# A minibinder interface with a Moritella DUF3316 domain-containing protein

The binder covered an exposed strand of a DUF3316 domain-containing protein from Moritella, along with the loop that follows it and a neighbouring helical face. The first strand of the 68-residue minibinder paired with the target strand, its third and fourth strands met the helices, and a later loop ran beside the target loop. All structures and effects on binding were computed, not measured, and reflect a structure predictor's assessment of the interface.

Target sequence: MKTLILVTALTLSFQSLASPVREISSNTEIYIGITESRAEAYEQGVNTLQQLKLLTGNQAYKKLNLVNVSTVRNSVRVNDGRVYVDEFADADGSLKYQAKVKLSYSYKESGSNR

Starting binder: GKIEQIVVLAKEFPDLVRRLPRRVTVDFRGYRVTIDWDDPGLVFINIDPPPDEEVRLTKADIREILAQ

Modelled complex:
């Protein structure tokens, strides 16, 4: 799945030959630590999403581990996201919860914003 | 699914994050784990290479990683 996403991003980059600057939108999944309750997982996920939406520019690029794309340095933006909580049982039968944030972001490919 | 990045709130681990360098790399369960934090109250835990199997880190696992 990640390999297909990378290939898609590279394809989009190649297809922008008629314009020096284009805007690309993509998604990433970010995992939160495991919690003992579903409510805590949603709370941590929502709080994390709120903080992730504060990231902009080069910091968003670095922190979200965006790779292998030609990017205008200050153009990365976190748009929005959605929190999901996965429930699973450990071997002793206890229930655990893990929040996952599906984060939407965008950036401009190549070019200068001078 | 594969997990390559875990993000936690710094306020959930205040004693440990206070002692962390801004960026540190540790070995954990055979993975190279890079901890990166400095703003806005998020601790990024990057796992390299991405696990081939599902890796679910408990709070205890995260505390062990951050205690480096």
């Amino acid at each position: 799945m990640k390999t297909l996403i990378l290939v898609t991003a590279l394809t989009l980059s190649f297809q922008s030959l008629a314009s020096p600057v284009r805007e690309i939108s993509s998604n990433t999944e970010i995992y939160i630590g495991i919690t003992e309750s579903r409510a805590e997982a949603y709370e941590q996920g929502v709080n994390t999403l709120q903080q992730l939406k504060l990231l902009t520019g080069n910091q968003a690029y670095k922190k979200l581990n965006l790779v292998n794309v030609s990017t205008v340095r200050n153009s990365v933006r976190v748009n929005d996201g959605r929190v999901y909580v996965d429930e699973f049982a450990d071997a002793d039968g206890s229930l655990k919860y893990q929040a996952k944030v599906k984060l939407s972001y965008s950036y401009k490919e190549s070019g200068s914003n001078r | 699914g594969k997990i390559e990045q875990i993000v936690v709130l710094a306020k959930e681990f205040p004693d440990l994050v206070r002692r962390l360098p801004r960026r540190v790399t540790v070995d954990f369960r055979g993975y190279r784990v890079t901890i990166d934090w400095d703003d806005p109250g998020l601790v990024f835990i990057n796992i390299d290479p991405p696990p081939d199997e599902e890796v679910r880190l408990t709070k205890a696992d995260i505390r062990e990683i951050l205690a480096q």

Each mutant was made from the running best, initially the starting binder, and compared with it. Residues belong to the binder unless labelled as the target's.

## The paired strand and the helical face

The mutations Q5->L and K11->Q were together predicted to impair binding severely. Q5 had paired with the backbone of target Y31 and hydrogen-bonded to that of target K63, whereas K11 only grazed target N47. The mutant could not be placed reliably. Leucine's side chain cannot form hydrogen bonds, making position 5 the likelier cause, although neither mutation was isolated.

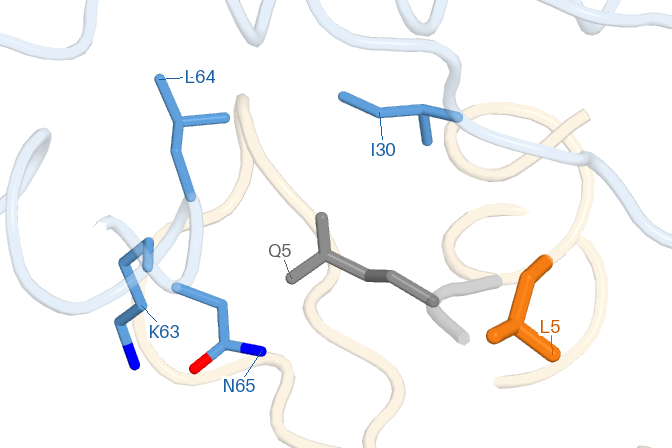
Q5->L overlaid on the earlier pose, with the old side chain gray, the new one orange, and target I30, K63, L64 and N65 blue. These views use one predicted model apiece and draw its polar contacts as dashes; the description keeps to bonds found in a majority of the models.

L42->K was predicted to be strongly deleterious. L42 had nestled against target T48, Q51 and L52, and no dependable complex emerged with lysine. A charge was probably costly to bury against this uncharged helical patch.

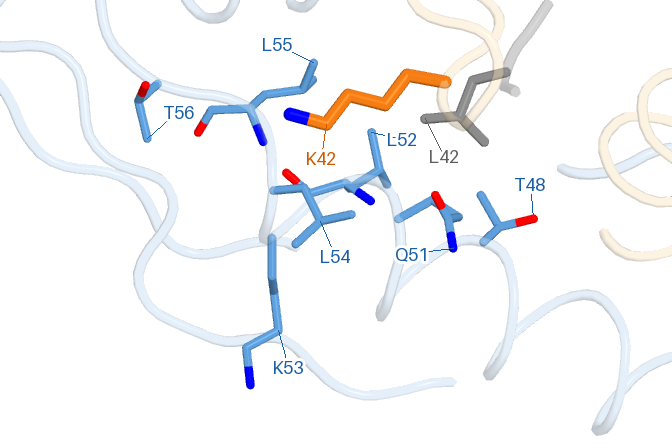
L42->K superimposed on the earlier pose, near target T48, Q51, L52 and L55.

The mutant carrying K11->R and D36->L was predicted to bind far worse. D36 had formed a salt bridge with target K63, while K11 was peripheral. The mutant's position was uncertain, but removal of the carboxylate offered a plausible explanation.

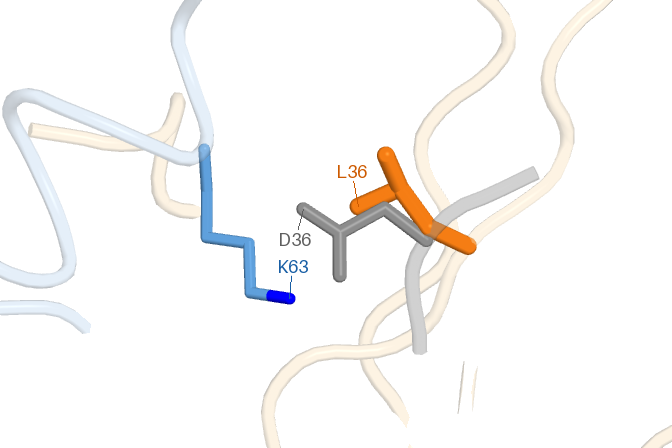
D36->L overlaid on the earlier pose beside target K63.

Combining V7->I with D36->N was predicted to impair binding greatly. V7 had paired with the backbone of target Y31 and fitted against target I30 and T48; the new contacts could not be assigned. Isoleucine may have crowded this site, or neutral asparagine may have failed to replace the salt bridge to target K63.

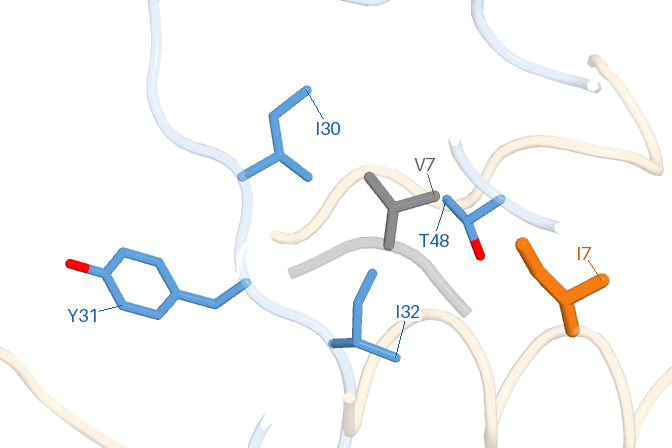
V7->I superimposed on the earlier pose among target I30, Y31, I32 and T48.

With I6->D, the design was predicted to bind much worse. I6 had rested on target Y31 and I32, and the mutant lacked a convincing placement. Aspartate is short, charged and a poor strand former, so it probably suited neither the hydrophobic neighbours nor the pairing.

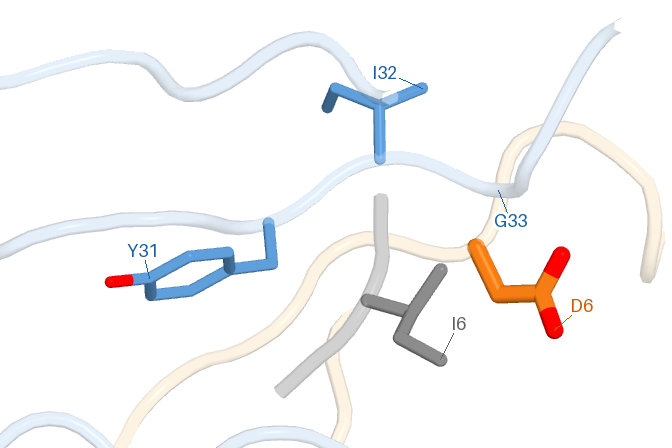
I6->D beside target Y31, I32 and G33.

I3->K together with D36->N was predicted to be deleterious. I3 had leaned on the ring of target Y31, and D36 had paired with target K63. The mutant's binding mode was unresolved, and either loss could have contributed.

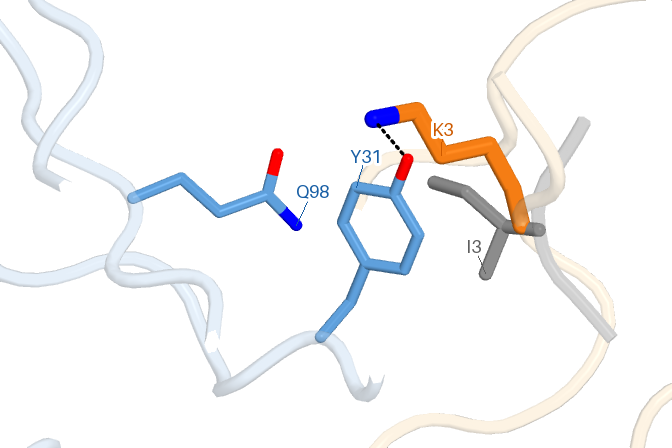
I3->K with target Y31 and Q98.

The I6->L and E54->R mutant was predicted to bind worse. E54 had lain near the like-charged target D86, so arginine might have relieved repulsion, yet no reliable arrangement was found. Leucine may have fitted target Y31 and I32 less well than isoleucine, but the effects could not be separated.

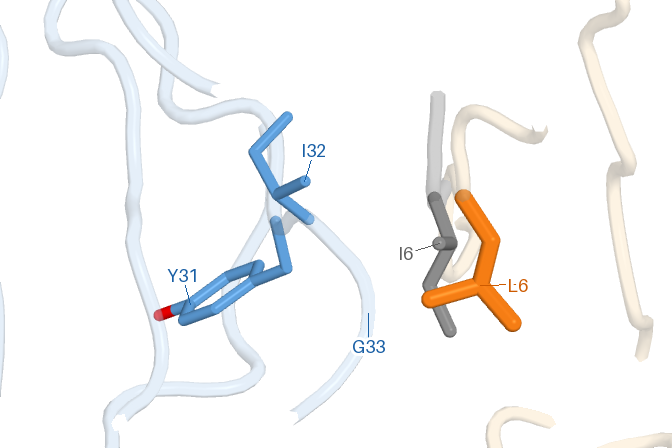
I6->L next to target Y31, I32 and G33.

L9->V was predicted to impair binding sharply. L9 had touched target N47, and the mutant could not be positioned with confidence. The shorter valine perhaps failed to reach the helix. The starting binder remained the running best.

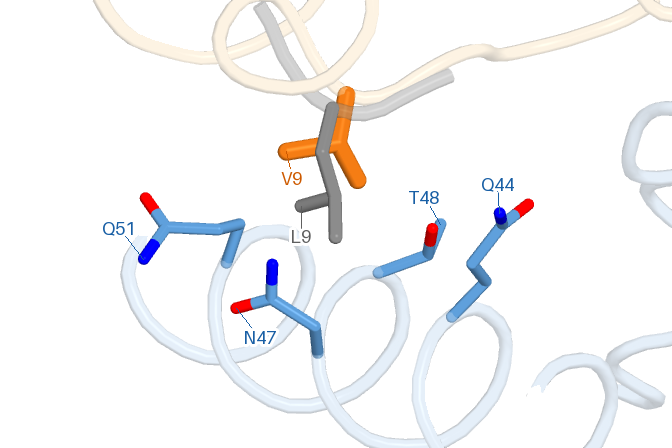
L9->V facing target Q44, N47, T48 and Q51.

## The target loop and the adjoining strand

K59->F was predicted to improve binding. It exchanged a salt bridge with target E40 for contact with target G33, where the absence of a side chain may leave room for a flat ring. T58 also gained contact with target I34, and E12 traded its proximity to the like-charged target E40 for a hydrogen bond to target Q44. This mutant became the running best.

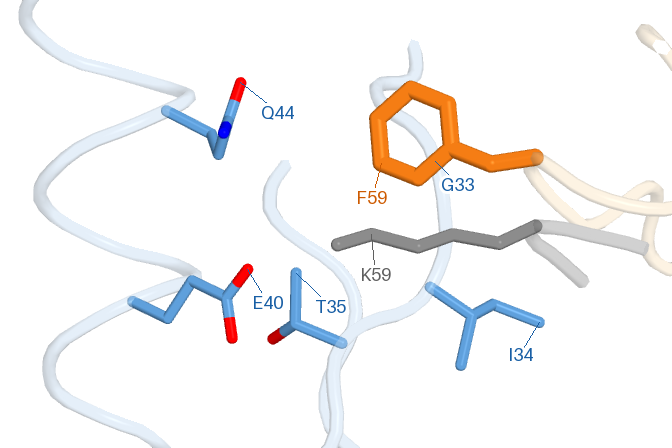
K59->F with target G33, I34, T35, E40 and Q44.

E4->Q and I6->F were jointly predicted to be beneficial, and both were carried forward. Q4 settled against target Y31, which E4 had scarcely reached, while F6 retained contact with target Y31 but not target I32. E54 gained a hydrogen bond to target Y31, and N46 lost one to target N65. This comparison alone could not apportion the gain.

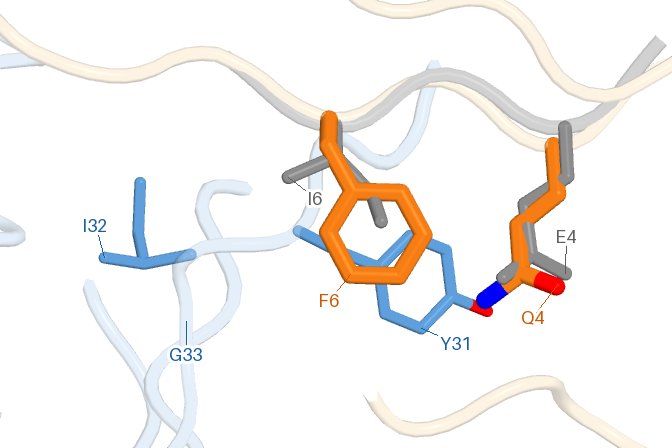
I6->F and E4->Q near target Y31, I32 and G33.

With E12->D and E54->L, the design was predicted to bind far worse. In the running best, E54 had lain against target Y31, hydrogen-bonded to it and formed a salt bridge with target K100, whereas E12 only brushed target Q44. Neither replacement held a consistent contact. The backbone bond from L57 to target I34 also disappeared, although R56 gained a hydrogen bond to target Q98. Losing the E54 carboxylate seemed the likelier cause.

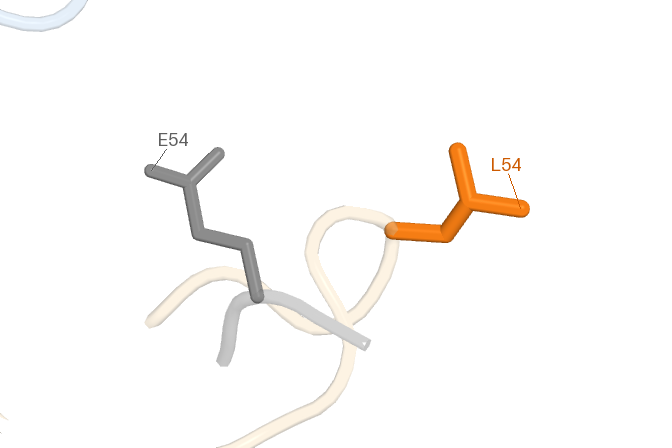
E54->L with the old binder overlaid on the new pose and no target residue near enough to draw.

The pair F44->Q and F59->G was predicted to be highly deleterious. F44 had covered target L52 and K63, and F59 had spread across target G33, T35 and Q44. No trustworthy complex was obtained, plausibly because aromatic packing was removed from separate parts of the interface.

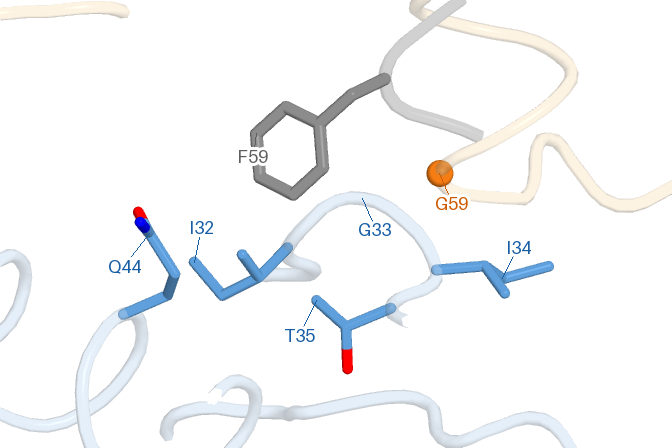
F59->G superimposed on the earlier pose, with target G33, I34, T35 and Q44.

T58->W was predicted to impair binding heavily. T58 had sat against target I34, but tryptophan found no lasting partner. E54 lost its contacts with target Y31 and D36 its packing against target K63, while L9 gained contact with target T48. The bulky ring may have displaced the binder.

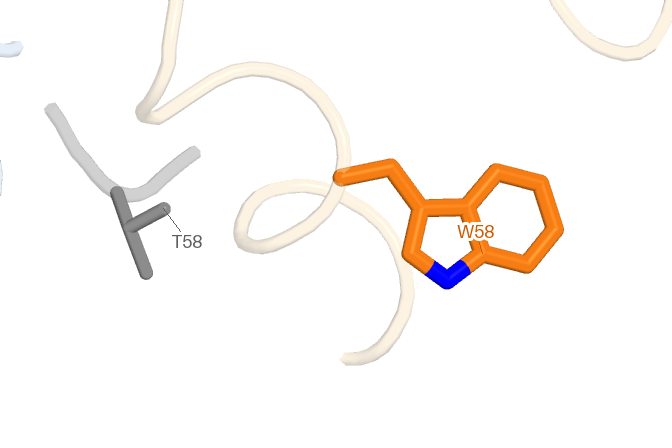
T58->W with the old binder superimposed on the new pose and no target residue within drawing range.

The reversion F6->I was predicted to bind better and became the running best. Isoleucine recovered contact with target I32 while keeping target Y31, apparently outweighing a new approach of R56 to the like-charged target K100. This design differed from the K59->F mutant only by E4->Q, so the earlier joint gain could now be attributed to glutamine.

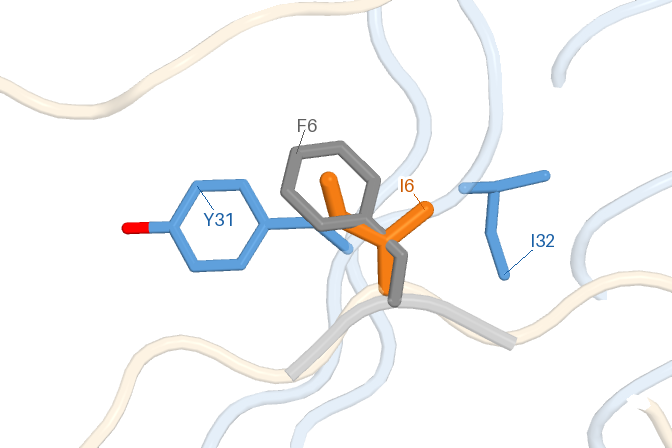
F6->I against target Y31 and I32.

For I6->W, the prediction was much worse binding. Tryptophan reached target G33 as well as target Y31 and I32, and V7 gained contact with target L52. However, L9 parted from target Q51, and E54 lost its hydrogen bond to target Y31 and salt bridge to target K100. The extra bulk probably disturbed the surrounding fit, and isoleucine was retained.

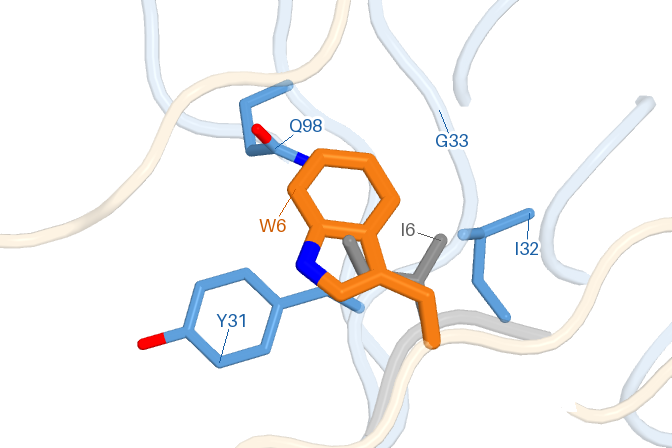
I6->W among target Y31, I32, G33 and Q98.

## The rim of the helical face

E12->D combined with P40->I was predicted to improve binding, and both were kept. P40 had touched target L54; I40 instead met target L55 and made a backbone hydrogen bond to target Q51. L42 also reached target L55. D12 only skimmed target Q44, to which E12 had been hydrogen-bonded in the running best. Replacing proline frees a backbone amide, which may explain the gain, but neither mutation was tested alone.

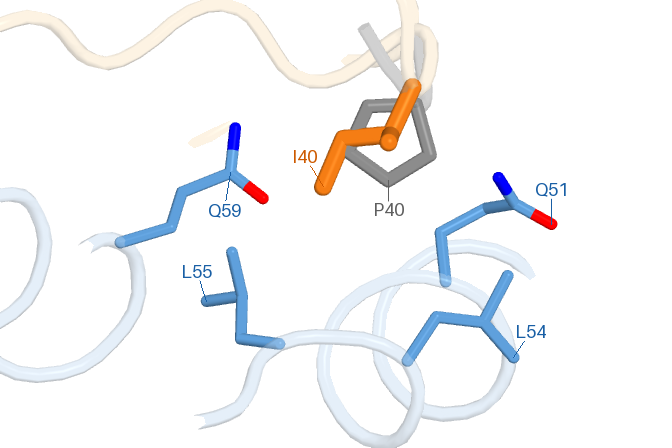
P40->I beside target Q51, L54, L55 and Q59.

## The complete interface

This last mutant was the best overall. It carried E4->Q, E12->D, P40->I and K59->F, had a confidently modelled interface, and was predicted to bind far better than the start.

Final binder: GKIQQIVVLAKDFPDLVRRLPRRVTVDFRGYRVTIDWDDIGLVFINIDPPPDEEVRLTFADIREILAQ

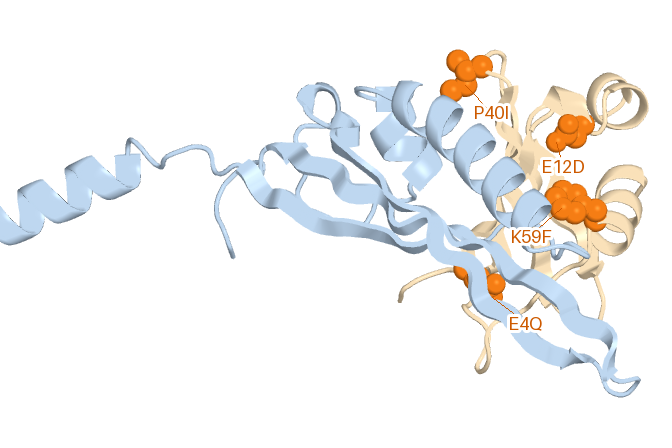
The final complex, with the target pale blue, the binder pale orange and side chains that differ from the start as orange spheres.

The predictions favored a binder strand paired with target Y31 through Q5 and V7, with glutamine at position 4, isoleucine at 6 and leucine at 9. On the helical face, they favored hydrophobic residues at 40, 42 and 44 over target L52 and L55, with acidic D36 and D38 beside target K63. Near the target loop, the preferred design had E54 engaging target Y31 and K100, R56 paired with target D86, the L57 backbone and a small T58 against target I34, and an aromatic ring at 59 over target G33. Several of these preferences rested on paired mutations or on contacts alone.

The predictions argued against charges at hydrophobic positions 6 and 42, tryptophan at 6 or 58, and a shorter side chain at 9. Less directly, they disfavored removing the glutamine at 5 or the carboxylates at 36 and 54.